Interviewer: The target is a carboxymuconolactone decarboxylase family protein.

Its sequence is: MGSAYKPFSEAELERGRAMFLRIFGPDYGAELCEQLDQNDFNRQLMTRIAPEVWDQEVVDLKTMILCAIGIVTAARHDVGYFVRAGIHHGITREEMEAVIMLAGLEAGFPSAGEARRRLDEAYAAHQIMLDRLESDP

The starting minibinder is: GKKKFDPEFLGHMIRIAIRFLEDMIAELSLSSDPEDKALEGQVREALGDLRVFQASDLSDPEIQAQANEAFNYAAELYEDFRARMAQ

Backbone model:
């Protein structure tokens, strides 16, 4: 058994990068990949652990993103990065709000209130960025 | 050039690492093997460090650098854990 310093092949890194670009889009996904490529724990997540969960073809990707929003809402963590993934995949604000409300019903409504505030903030900020990209081809 | 970190995503990564360390503690705590107890102590120390970063200003580049070092240590402990569980 080896240490945490086993080399990461370029193929492993490329597979993880492709997955993140698919989930989060080419701009934000690339940014997240740069952040993950700063230490071995995050490289393991990107290349070995997360693909076993996210590359399953049992549940479609949009549904997985909505599940992640619900889980993070229930855990009272910041939903912003999954909201950006949802926007990339054409998930509507109303659909994300519905999942947040479900998490509130099942895990407690204070969690839903927090998530709704963060949804509004993240979506508005992301929409402004999208508008700028479209107006500066 | 300068790396741009998303503080919200860094917080997500810290949370995941904490969960991995907590799961390791749960398993190691079941053992009376002195080497497992020594590893448990190291994991508890690493967990405490990550919890401090979880409560810190994650937009601060110094905090991000320290968190990245803590992530590397956590990865080493995880590999030691895997090696011991394979015996």
């Amino acid at each position: 058994m080896g240490s945490a310093y086993k080399p990461f092949s370029e193929a492993e890194l490329e597979r993880g990068r492709a997955m993140f670009l698919r989930i989060f889009g080419p701009d934000y996904g690339a940014e997240l990949c740069e952040q993950l490529d700063q230490n071995d724990f995050n490289r393991q997540l990107m290349t070995r652990i997360a693909p076993e969960v996210w590359d399953q073809e049992v549940v479609d990707l949009k549904t997985m993103i909505l599940c992640a929003i619900g889980i993070v809402t229930a855990a009272r963590h910041d939903v912003g990065y999954f909201v950006r993934a949802g926007i990339h995949h054409g998930i509507t604000r109303e659909e994300m709000e519905a999942v947040i409300m479900l998490a509130g019903l099942e895990a407690g409504f204070p969690s839903a209130g927090e998530a709704r505030r963060r949804l509004d903030e993240a979506y508005a900020a992301h929409q402004i960025m999208l508008d700028r990209l479209e107006s500066d081809p | 050039g300068k790396k741009k970190f998303d503080p919200e995503f860094l917080g997500h990564m810290i949370r995941i690492a904490i969960r991995f360390l907590e799961d390791m503690i749960a398993e190691l705590s079941l053992s009376s093997d002195p080497e497992d107890k020594a590893l448990e102590g190291q994991v508890r120390e690493a967990l405490g460090d990550l919890r401090v970063f979880q409560a810190s200003d994650l937009s601060d580049p110094e905090i991000q650098a320290q968190a990245n070092e803590a992530f590397n240590y956590a990865a080493e402990l995880y590999e030691d854990f895997r090696a011991r569980m394979a015996q």

Every structure and outcome here is computed, and none is measured.

In the first step, what is the predicted effect of the binder edit D6N?

Designer: Strongly negative. Loop residue D6 makes a backbone hydrogen bond with target Q35, while the neutral asparagine variant cannot be placed reliably. Charge may matter, though a backbone contact does not explain why.

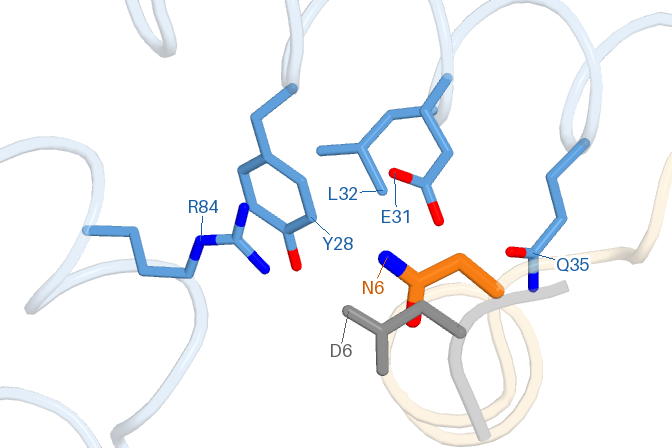
D6N overlaid on the earlier pose near target L32, Q35 and R84, with the old side chain gray, the new orange and target residues blue. Each close-up shows one of several predicted models, with close polar atoms joined by dashes; the text counts only contacts that most of the models share.

Interviewer: Does A38D sacrifice predicted binding strength?

Designer: Yes, a great deal, and the pose becomes uncertain. A38 has no steady target contact, so I can only infer that aspartate, a poor helix former, unsettles the binder's second helix.

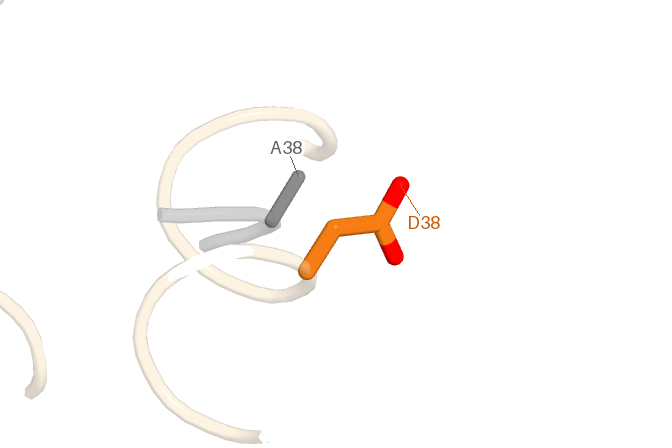
A38D, with no target residue close enough to draw.

Interviewer: Does A83L reduce the binder's modelled hold?

Designer: Yes, sharply. This third-helix alanine makes no lasting contact, yet the bulkier leucine leaves no dependable binding arrangement. The contacts do not explain it.

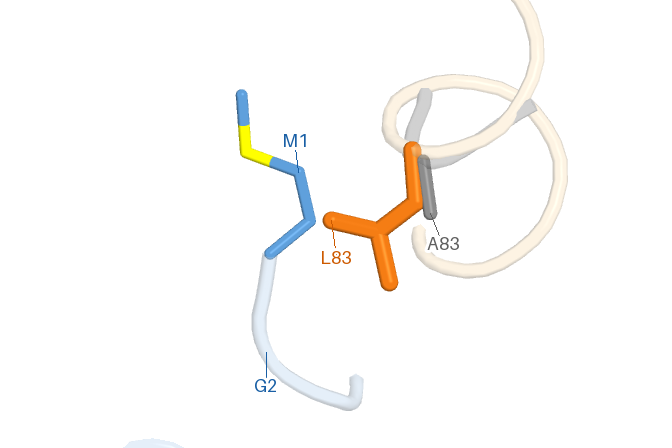
A83L overlaid on the earlier pose near target M1 and G2.

Interviewer: How would you classify R15N for predicted affinity?

Designer: Highly detrimental. R15, in the first helix, lies against target H77. With asparagine the placement is doubtful, perhaps because the shorter side chain cannot reach that ring.

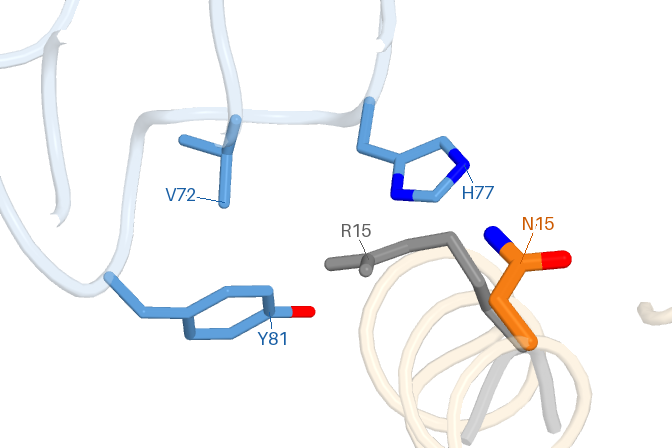
R15N with target V72, H77 and Y81.

Interviewer: What is the computed effect of K3Y?

Designer: Very negative. The loop lysine only grazes target Q38, and the tyrosine variant has no trustworthy pose. So slight a contact hardly accounts for the drop.

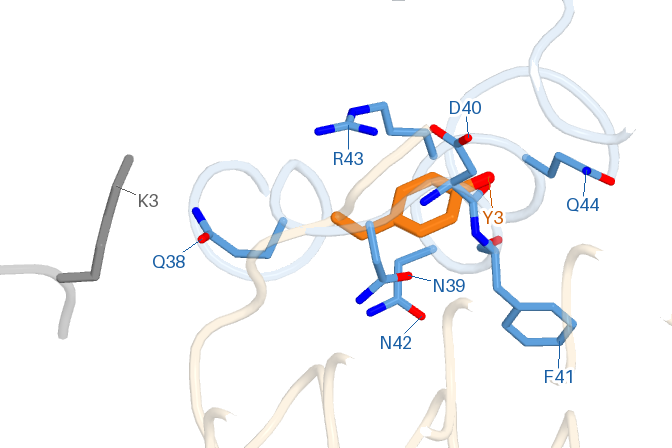
K3Y overlaid on the earlier pose, with target Q38 through Q44.

Interviewer: Does N72H cost predicted strength?

Designer: Yes, heavily, so the start remains the parent sequence. From the third helix, N72 touches target N39 and hydrogen bonds to the backbone of target D40. Histidine leaves the complex uncertain, possibly because its ring cannot reproduce the amide's geometry.

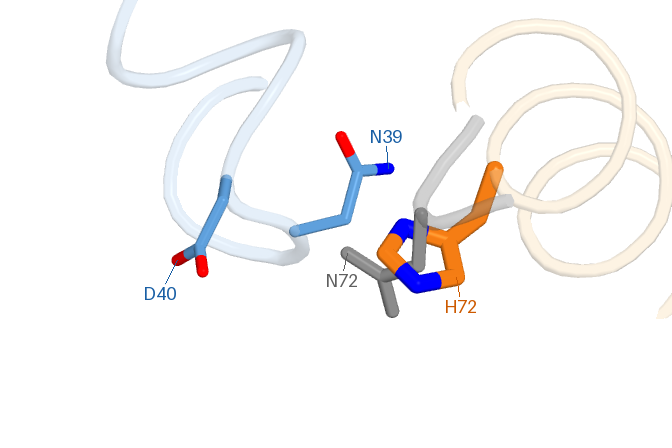
N72H with target N39 and D40.

Interviewer: Does E79A loosen the modelled hold?

Designer: No, it becomes much firmer, and E79A enters the parent sequence. The third-helix glutamate touches target A4 and hydrogen bonds to target Q44. Alanine gives up that bond and nestles against target loop residues A4 and Y5.

Nearby, binder A75 gains contact with target Y5, binder D80 hydrogen bonds to the target A4 backbone, and binder R82 forms a salt bridge with target E52. Binder F5 loses contact with target Q35, and binder H12 its hydrogen bond to target Y81. The smaller side chain plausibly lets the helix settle against the target's loop, outweighing those losses.

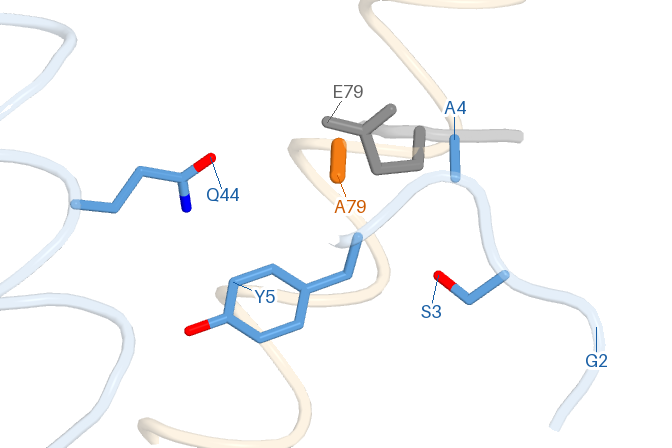
E79A with target A4, Y5 and Q44.

Interviewer: Is F5Q enhancing, neutral or detrimental for predicted affinity?

Designer: Enhancing, and it is carried forward. Both side chains rest against target Q38, so the contacts show no clear cause. A polar amide may suit this binder loop better than an aromatic ring.

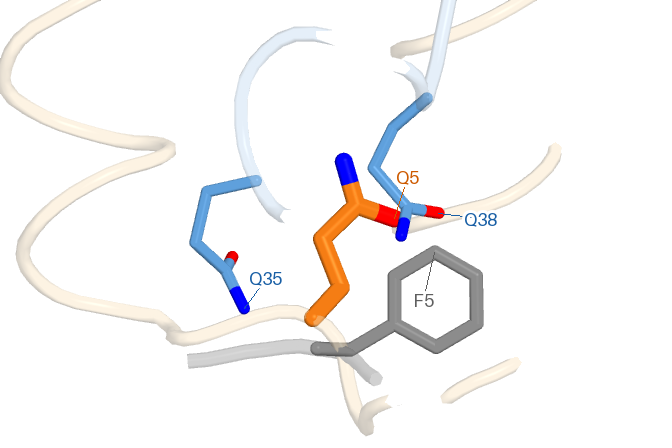
F5Q with target Q35 and Q38.

Interviewer: What is the predicted effect of R19E?

Designer: Neutral, so the parent sequence keeps arginine. Either residue hydrogen bonds from the first helix to target H77, which may be why reversing the charge is tolerated. Binder E19 and R15 also gain packing with that histidine, without evident benefit.

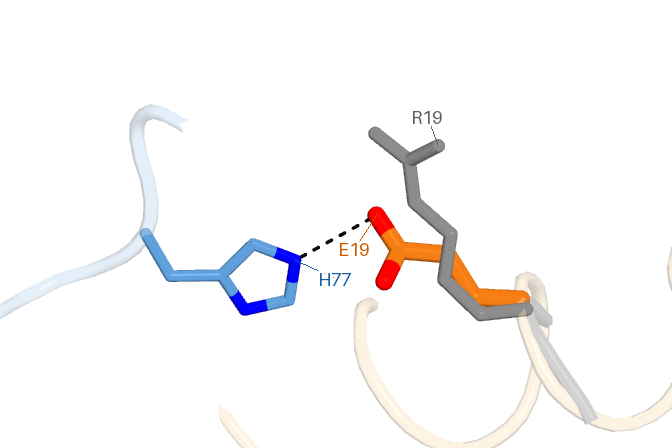
R19E with target H77.

Interviewer: Do Q5S and A75M together sacrifice computed strength?

Designer: Yes, severely, with no reliable placement left. Binder Q5 touches target Q38, while A75, in the third helix, sits among target Y5, D40 and F41. Methionine may crowd that space, but the two edits cannot be separated.

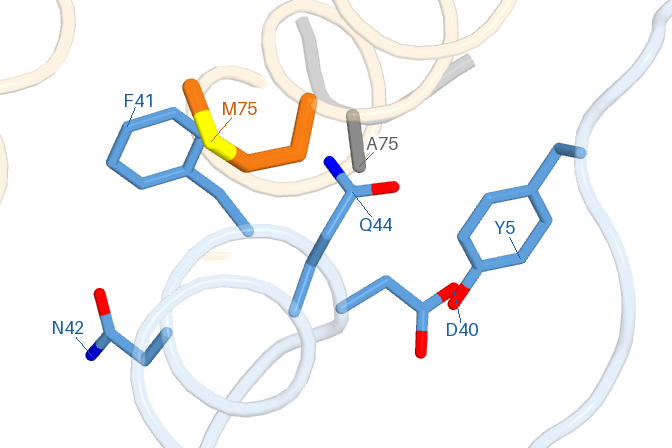
A75M overlaid on the earlier pose near target Y5, D40 and F41.

Interviewer: Do F71M and A74V reduce the modelled hold?

Designer: No, it becomes firmer, and both third-helix edits join the parent sequence. Methionine keeps phenylalanine's contacts with target N39 and F41, while valine presses against that same F41, which alanine only brushes. A flexible side chain beside a larger hydrophobic one may fit the ring better, though neither earns the credit alone.

Elsewhere, binder R15 gains a hydrogen bond to target H77. Binder E8 gains a salt bridge with target R118, but also approaches the like charge of target D78.

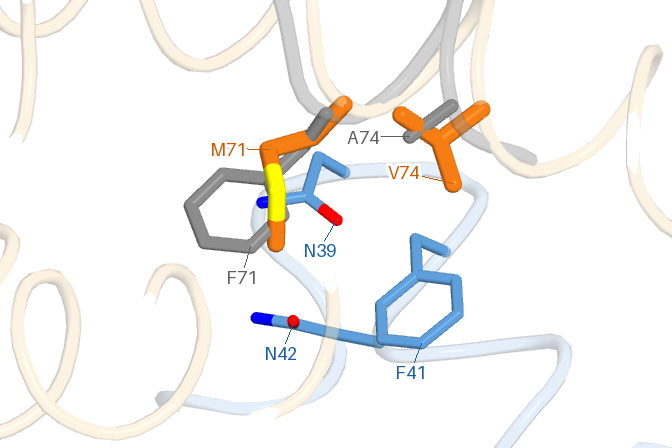
F71M and A74V with target N39, F41 and N42.

Interviewer: How would you classify E76I with D80L?

Designer: Highly detrimental to predicted affinity, and the pose becomes unreliable. In the third helix, E76 leans on target Y5, and D80 hydrogen bonds to target S3 and the target A4 backbone. Leucine's side chain cannot make those bonds, a plausible cause, though isoleucine may contribute.

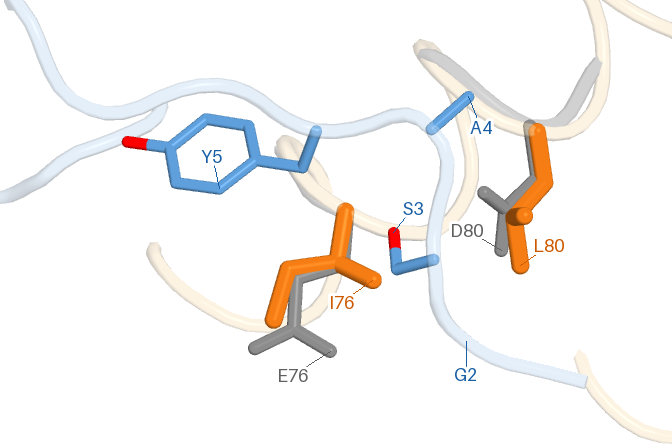
E76I and D80L overlaid on the earlier pose near target S3, A4 and Y5.

Interviewer: What is the expected effect of I16M with A75L?

Designer: Strongly negative. In the first helix, position 16 trades target F41 for target L45. Leucine at 75 keeps target Y5 and D40 and adds packing with target F8 and Q44, but loses the F41 contact and the backbone hydrogen bond with Q44. Binder R15 also loses its bond to target H77, and binder E76 its contact with target Y5. Both edited positions leave target F41, which suggests a poorer fit around that ring.

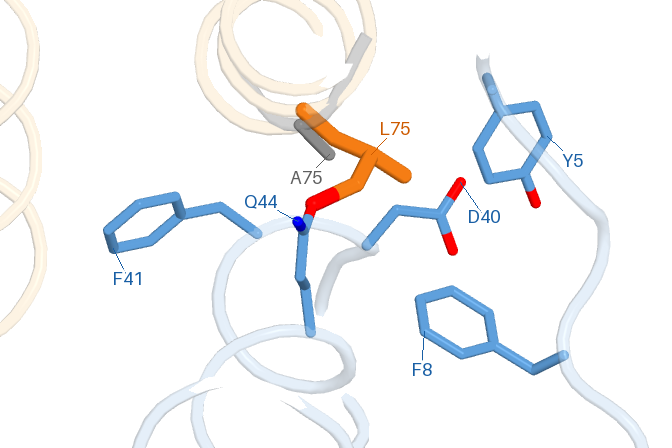
A75L with target Y5, F8, D40, F41 and Q44.

Interviewer: Does K3R sacrifice predicted strength?

Designer: No, it is roughly preserved, and lysine stays. Contact with target E34 gives way to a salt bridge with target D37, so either positive residue seems to suit this acidic patch.

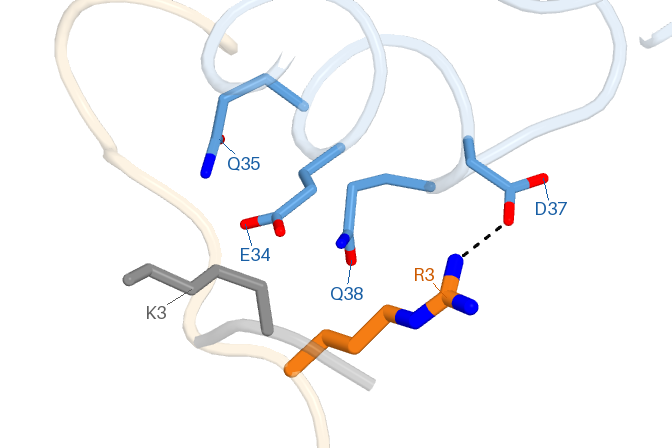
K3R with target E34, Q35, D37 and Q38.

Interviewer: Do K3N and K4G weaken the modelled hold?

Designer: Yes, it is reduced. Binder K3 touches target E34 and binder K4 makes a backbone hydrogen bond with target Q35, but neither replacement keeps a steady contact. Binder M13 also loses target L45, while binder N68 gains target Q38. Lost positive charge or a floppier loop could be responsible.

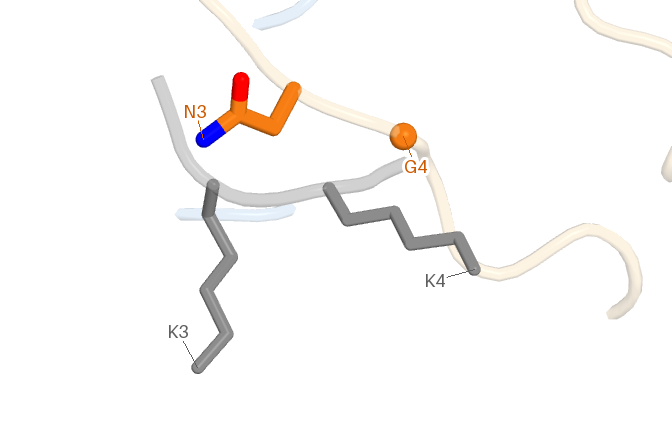
K3N and K4G, with the old binder overlaid on the new pose and no target residue close enough to draw.

Interviewer: How would you classify D6E for computed affinity?

Designer: Neutral, so aspartate stays. Glutamate keeps the backbone hydrogen bond with target Q35 and adds packing there. Taken with D6N, this suggests that negative charge matters more than length.

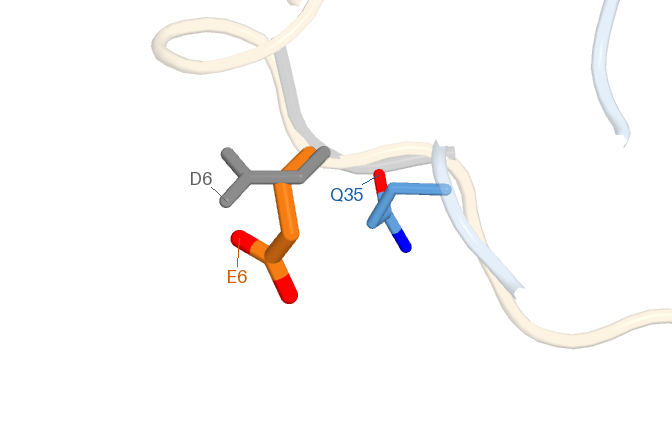
D6E with target Q35.

Interviewer: Which design ranks best overall?

Designer: The one carrying F5Q, F71M, A74V and E79A, which is predicted to bind far better than the start, with a confidently modelled interface.

Its sequence is: GKKKQDPEFLGHMIRIAIRFLEDMIAELSLSSDPEDKALEGQVREALGDLRVFQASDLSDPEIQAQANEAMNYVAELYADFRARMAQ

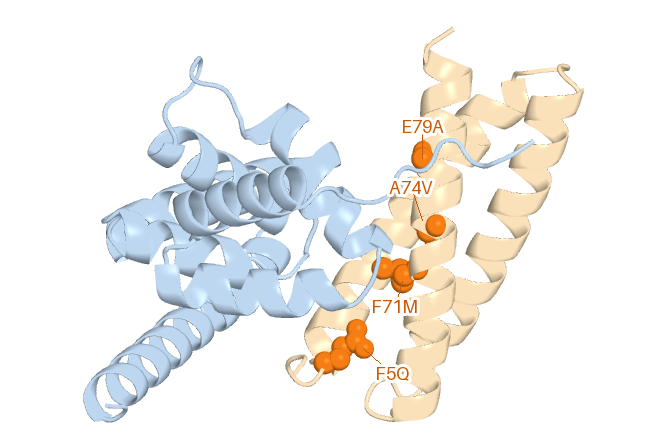
The whole final complex, target pale blue and binder pale orange, with side chains that differ from the start as orange spheres.

Interviewer: What does this target want from a binder?

Designer: The predictions favor a hydrophobic surround for target F41, supplied by binder M13, I16, A17, F20, M71, V74 and A75, with binder F9 covering target L32, L36 and Y81. They favor small side chains at binder 75 and 79, beside target Y5.

Around that core they favor polar partners: binder N68 and N72 for target N39 and D40, binder D80 for target S3 and A4, and binder R15 and R82 for target H77 and E52. The binder's opening loop does best with a positive residue at 3, glutamine at 5 and an acid at 6.

They disfavor asparagine at binder 6 or 15, tyrosine at 3 and histidine at 72. Paired edits also caution against bulk at 75, hydrophobic replacements at 76 and 80, and removing the lysines at 3 and 4. Even positions without steady target contact need care: at 38 and 83, the predictions favor keeping alanine.